# Mutating a minibinder against a VOC family protein

The target is a VOC family protein from Alphaproteobacteria.

Target sequence: MPATLRHFAINATEVPRAKAFYETVFGWSFTPWGPPGFYQTRSAGEGFLGALQGRRDIGGHVMPGVEVSYGVDDIKATIAAIEAHGGKVIMQPFRIDGVGELIFFQDPEGNIAGAMQYEADQW

Starting binder sequence: QNYSEEATEIADAIYEIFMEVSEEEVDAILKELLAENPELADAIEYLIEMNEQFREAKREGGNLKAFVYMSVLHGPNVKDLKSAAKLLKKRALN

All structures here are computer models, and all effects on binding are predicted from them rather than measured.

## 1. Y46I/G75Y

The starting binder is the first reference, the design to beat. How does Y46I/G75Y compare?

Result: The variant is far less likely to bind, by the model. In the reference, binder Y46 on helix 3 rests against target P36, while the binder's loop residue G75 grazes target R56. The variant cannot be placed reliably on the target, so its contacts are unknown and neither mutation can be singled out.

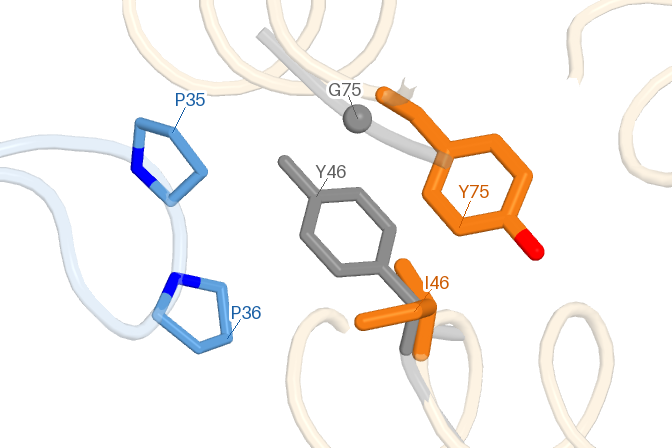
Y46I/G75Y near target P35 and P36, with old side chains in gray, new ones in orange and target residues in blue. Only one of the repeated predictions is pictured each time, with dashes for its possible hydrogen bonds; some don't hold up in repeat predictions, and the text doesn't count them.

## 2. Y46M/L73A

What happens with Y46M on helix 3 and L73A on helix 4?

Result: Predicted binding becomes much less likely, and no dependable complex emerges. Methionine removes the ring that binder Y46 lays against target P36, and alanine cuts back the leucine that reaches target M91 and F94. Lost nonpolar packing at either site could be responsible.

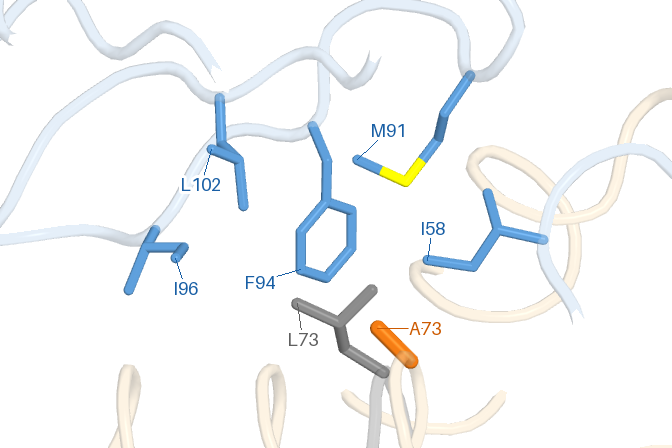
The binder's L73A mutation among target I58, M91, F94, I96 and L102.

## 3. Q53L

How does the binder fare with Q53L on its third helix?

Result: By the model, it is far more likely to bind, and this variant becomes the reference. Both glutamine and leucine sit against target P36, so the partner stays the same while the chemistry changes. A proline ring offers a hydrocarbon surface and no hydrogen-bond donor, which plausibly suits leucine better than a polar amide.

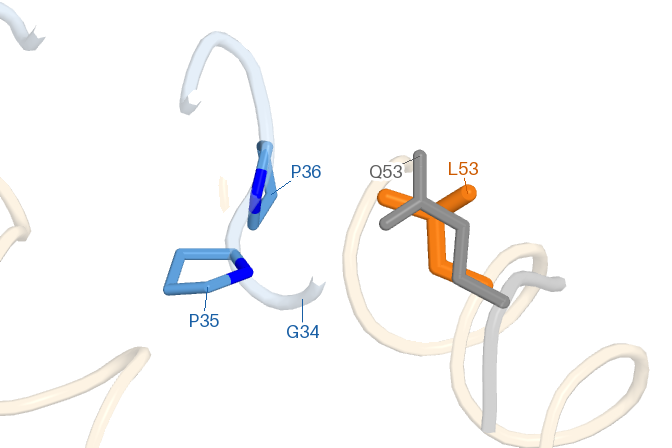
Binder Q53L beside target G34, P35 and P36.

## 4. L73Y/H74N

What follows from mutating two neighbors on helix 4, L73Y/H74N?

Result: The model rates binding far less likely, and the reference stands. Binder L73 normally meets target M91 and F94, while binder H74 lies against target P35, F38 and Q53 and hydrogen-bonds to the last of these. The variant has no trustworthy bound arrangement, so this pair alone cannot separate the effect of the larger tyrosine from that of the smaller asparagine.

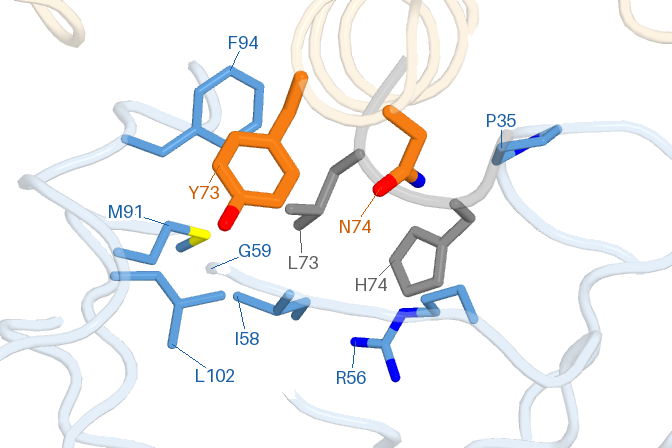
L73Y/H74N with surrounding target residues, including P35, R56, M91 and F94.

## 5. T8Q/M70Q

What do two glutamines, T8Q on helix 1 and M70Q on helix 4, do to the prediction?

Result: They make the design much less likely to bind in the model. Binder T8 only brushes target F94, whereas Q8 packs against it and hydrogen-bonds to the target's R95 backbone. Binder Q70 keeps methionine's target partners, W33, P35 and I96, but binder H74 loses its packing and hydrogen bond with target Q53. An amide in that oily cluster may cost more than the new bond returns, although the mutations are not separated.

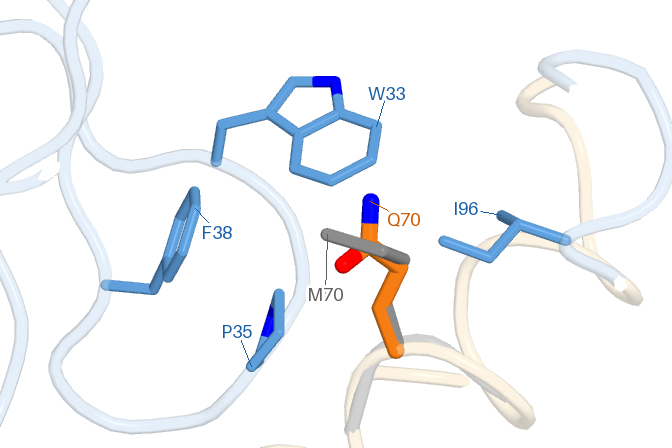
M70Q amid target W33, P35, F38 and I96.

## 6. S4H/A66Y

S4H/A66Y puts rings in place of two small side chains. What is the effect?

Result: The modelled chance of binding drops sharply. In the reference, binder S4 on helix 1 nestles against target Q92 and F94 and bonds to the Q92 backbone, and binder A66 on helix 4 lightly touches target I96 and D97. Either ring might crowd its site, but the variant's position on the target is too uncertain to tell.

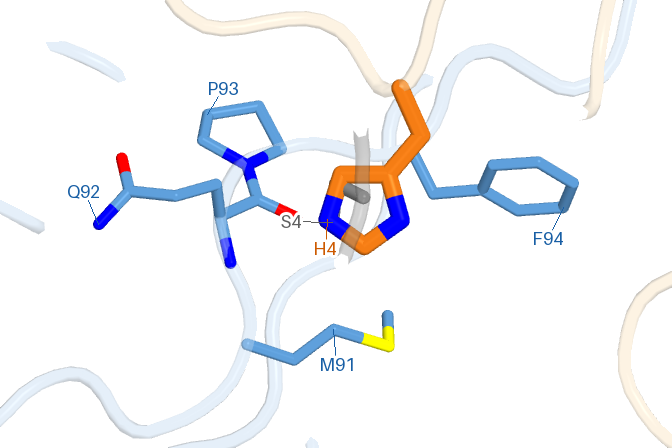
S4H next to target M91, Q92, P93 and F94.

## 7. M50F/S71F

How do phenylalanines on helices 3 and 4, M50F/S71F, compare with the reference?

Result: This variant is far less likely to bind, according to the model. Binder M50 rests on target P36, but F50 finds no lasting partner. Binder F71 spreads over target G34, P35 and P36, where serine meets only P35.

Elsewhere, binder K65 and Y69 gain contact with target D97, binder M70 trades target I96 for F38, and binder Y3 leaves target I58 and G59. Such scattered changes suggest that the added bulk shifts how the whole binder sits.

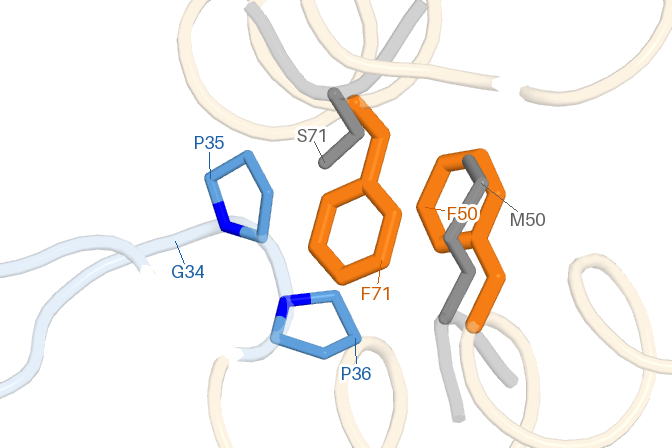
M50F/S71F around target G34, P35 and P36.

## 8. K65R/F67N

Where does K65R/F67N, both on helix 4, leave the design?

Result: It is much less likely to bind, by the model. Binder R65 forms a salt bridge with target D97, which lysine hardly reaches. Binder N67 stays against target G34, as phenylalanine does, and adds a hydrogen bond to its backbone. Binder A66 and M70 pick up target W33 and F38 respectively, and binder H74 switches its hydrogen bond from target Q53 to R56. These changes are mostly gains and do not explain the outcome.

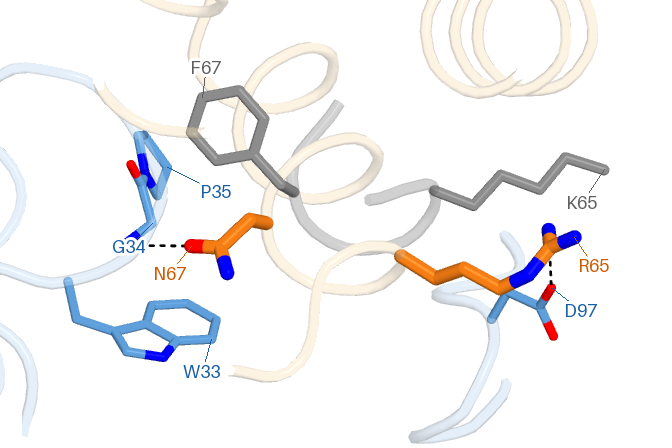
K65R/F67N with target W33, G34, P35 and D97.

## 9. A66R/L73W

What comes of enlarging two helix 4 residues with A66R/L73W?

Result: Binding is predicted to be far less likely, and the model settles on no convincing complex. Binder A66 skims target I96 and D97, and binder L73 fits against target M91 and F94. Arginine could in principle pair with the aspartate, but nothing shows that it does, and either new side chain may be too large.

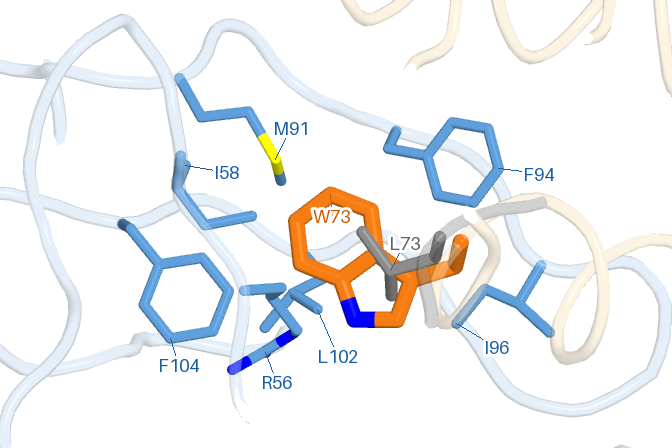
L73W among target residues including I58, M91, F94, L102 and F104.

## 10. N2D/L53V

How does N2D/L53V affect the binder?

Result: The variant is less likely to bind, by the model, so the reference still carries only Q53L. In the binder's opening loop, D2 contacts target Q92 just as asparagine does. Binder V53 only grazes target G34 and P36, whereas leucine packs against P36. Valine may be too short, though the new charge at position 2 could also contribute.

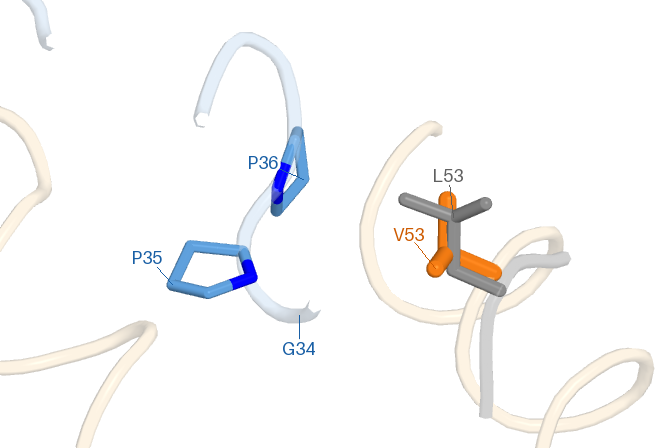
Binder L53V alongside target G34, P35 and P36.

## 11. A7L

What does A7L on helix 1 do?

Result: It makes binding more likely in the model, and joins Q53L in the reference. Alanine already contacts target F94, and leucine keeps that partner, probably covering more of the aromatic ring. Nearby, binder S4 gains a hydrogen bond to the backbone of target P93.

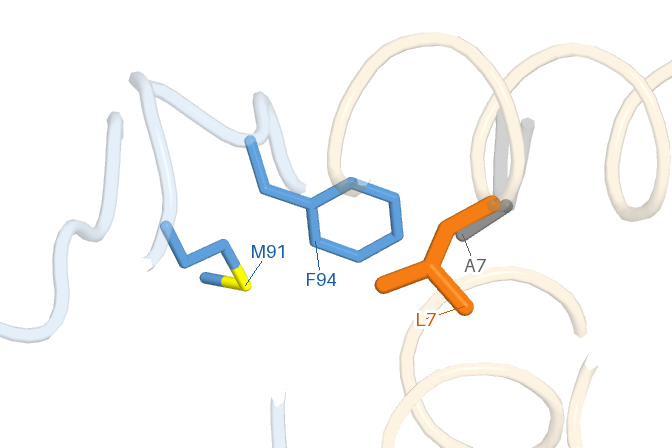
A7L beside target M91 and F94.

## 12. L53I/F67T

How does the reference respond to two beta-branched residues, L53I/F67T?

Result: The predicted likelihood of binding is about the same, and the reference is kept. Binder I53 preserves leucine's packing against target P36, while T67 retains only a trace of phenylalanine's contact with target G34. Binder H74 gains a hydrogen bond to target R56, and binder N63 loses one to target D97. The ring at position 67 appears dispensable, unless opposing effects cancel.

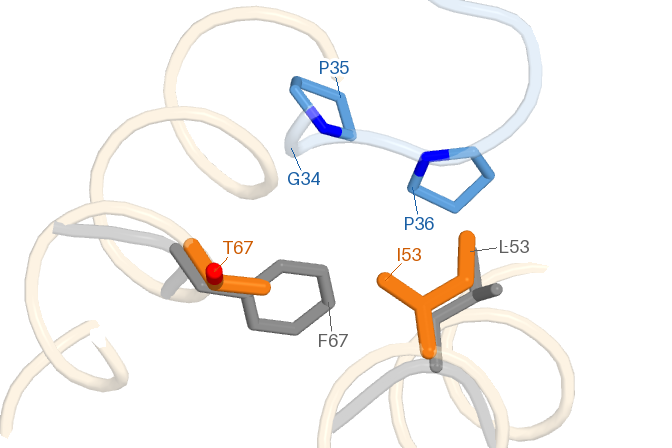
Binder L53I/F67T along target G34, P35 and P36.

## 13. S4A

What happens when S4A removes a hydroxyl from helix 1?

Result: By the model, the variant is about as likely to bind as the reference, which keeps its serine. Binder S4 bonds to the backbone of target Q92 and P93 and lies against Q92 and F94. Alanine retains only the F94 contact. Those hydrogen bonds seem to add little, perhaps because they merely replace bonds to water.

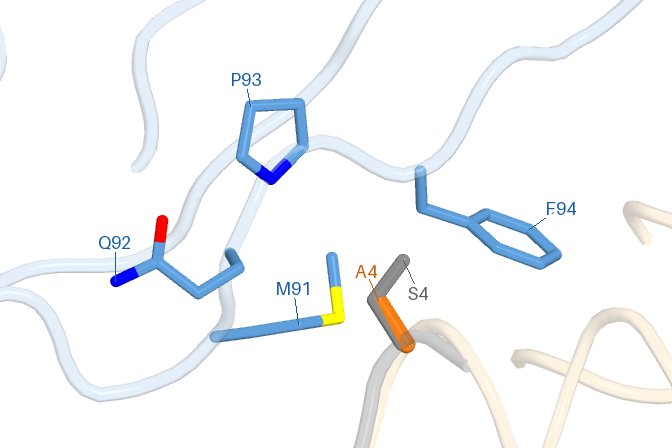
S4A near target M91, Q92, P93 and F94.

## 14. H74N

How does H74N fare on its own?

Result: Modelled binding is essentially unchanged, and histidine stays. Binder H74 contacts target P35, F38, Q53 and R56, while asparagine packs only against F38 and hydrogen-bonds to R56. That bond may offset the lost packing. This tolerance points toward L73Y as the likelier problem in variant 4.

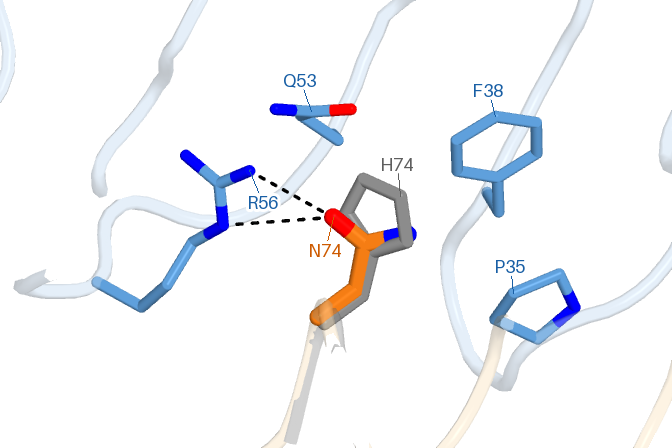
H74N with target P35, F38, Q53 and R56.

## 15. L53I/S71D

What if L53I is paired with S71D on helix 4?

Result: The model finds this pair far less likely to bind. Binder I53 and D71 still meet target P36 and P35 respectively, and binder Y69 gains target I96. However, binder M50 leaves target P36, and binder S4 loses its packing against target Q92 and its bond to the P93 backbone. Since L53I is tolerated in variant 12, suspicion falls on a carboxylate pressed against proline, though S71D is not tested alone.

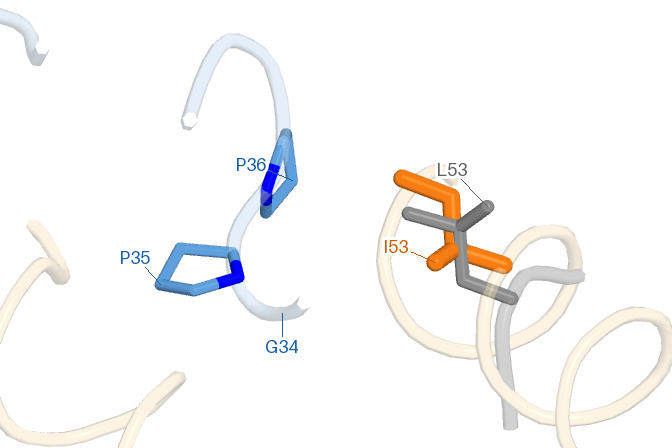
Binder L53I next to target G34, P35 and P36.

## 16. Y46E

What is the effect of Y46E on helix 3?

Result: The design becomes much less likely to bind, by the model. Tyrosine lies against target P36, but glutamate scarcely reaches it, and binder M50 loses its hold on the same proline. A new bond from binder S4 to the target's F94 backbone does not compensate. Aromatic rings stack well on proline, and a charged side chain probably cannot stand in for one here.

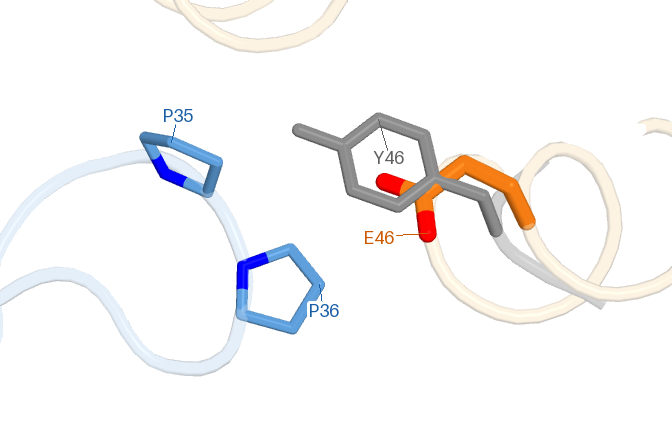
Y46E beside target P35 and P36.

## 17. S4I/Y46F

S4I/Y46F makes two interface positions less polar. How does it compare?

Result: Computed binding is far less likely, with no reliable placement of the binder. Isoleucine adds branched bulk where binder S4 sits close to target Q92, P93 and F94. Phenylalanine keeps the ring that binder Y46 offers target P36 but drops the hydroxyl. Crowding at position 4 would fit variants 6 and 13, yet a role for the tyrosine hydroxyl cannot be excluded.

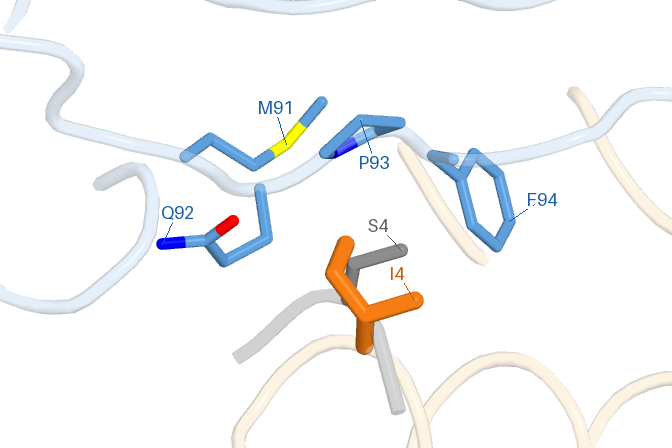
S4I alongside target M91, Q92, P93 and F94.

## 18. L73Y

What does L73Y do as a single mutation?

Result: It leaves the binder far less likely to bind in the model. Leucine contacts target M91 and F94. Tyrosine keeps F94, gives up M91, reaches target I58, L102 and F104, and hydrogen-bonds to target R56. Meanwhile binder S4 loses its packing against target Q92 and its bond to the P93 backbone. The larger ring may fit only by disturbing its surroundings, so extra contacts need not mean a better interface.

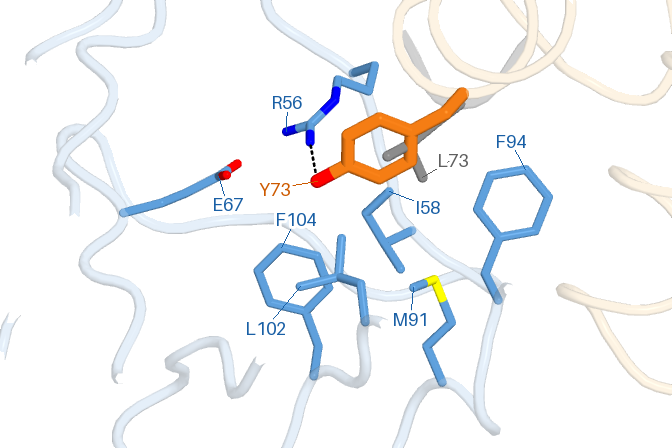
L73Y among target residues including R56, I58, M91, F94, L102 and F104.

## 19. Y69Q/G75A

How does the design fare with Y69Q on helix 4 and G75A in the following loop?

Result: It is more likely to bind, by the model, and both mutations are carried forward. Binder Y69 contacts target F94. Glutamine keeps that contact, adds target I96, and hydrogen-bonds to the backbone of target R95 and D97. Binder A75, like glycine, only brushes target R56. The new backbone bonds are a plausible explanation, but neither mutation is tested alone.

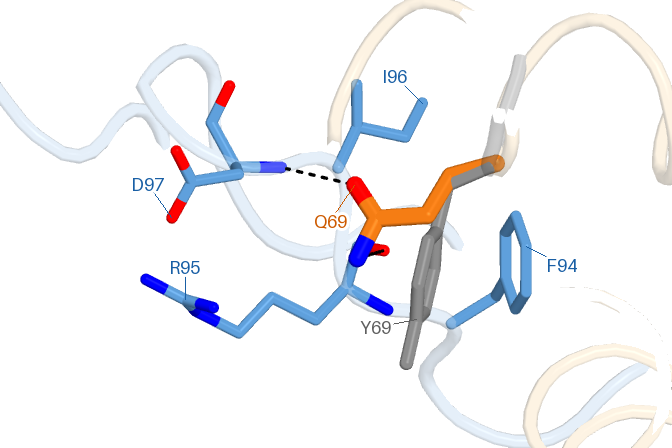
Y69Q with target F94, R95, I96 and D97.

## What this target wants from a binder

The best design overall carries A7L/Q53L/Y69Q/G75A. It is predicted to be far more likely to bind than the start, and its interface is modelled with confidence.

Final sequence: QNYSEELTEIADAIYEIFMEVSEEEVDAILKELLAENPELADAIEYLIEMNELFREAKREGGNLKAFVQMSVLHAPNVKDLKSAAKLLKKRALN

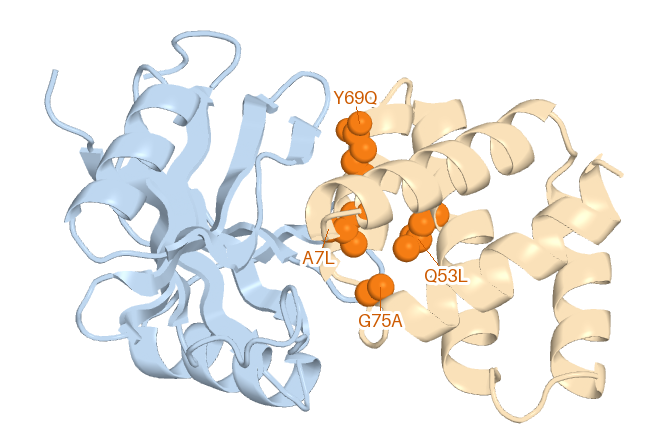
The whole final complex, with the target in pale blue, the binder in pale orange and side chains that differ from the start as orange spheres.

The predictions favor largely nonpolar cover for the target's proline loop. Binder Y46, E49, M50 and L53 surround target P36, with tyrosine preferred at 46 and leucine at 53, where isoleucine also seems tolerated. Binder S71 meets target P35, and binder M70 spans target W33, P35, F38 and I96.

Around target F94, the predictions favor leucine at binder positions 7 and 73 and a small residue, serine or alanine, at 4. Glutamine at binder position 69, favored together with A75, bonds to the adjoining target backbone. Binder position 74, against target F38, accepts histidine or asparagine.

The clearest things to avoid in the binder are glutamate at 46 and tyrosine at 73. Paired mutations also caution, less directly, against bulk at 4 and 66, bulk or negative charge at 71, a polar residue at 70, valine at 53, and alanine or tryptophan at 73. Overall, the predictions favor side chains that match their site in size and polarity over those that simply add contacts.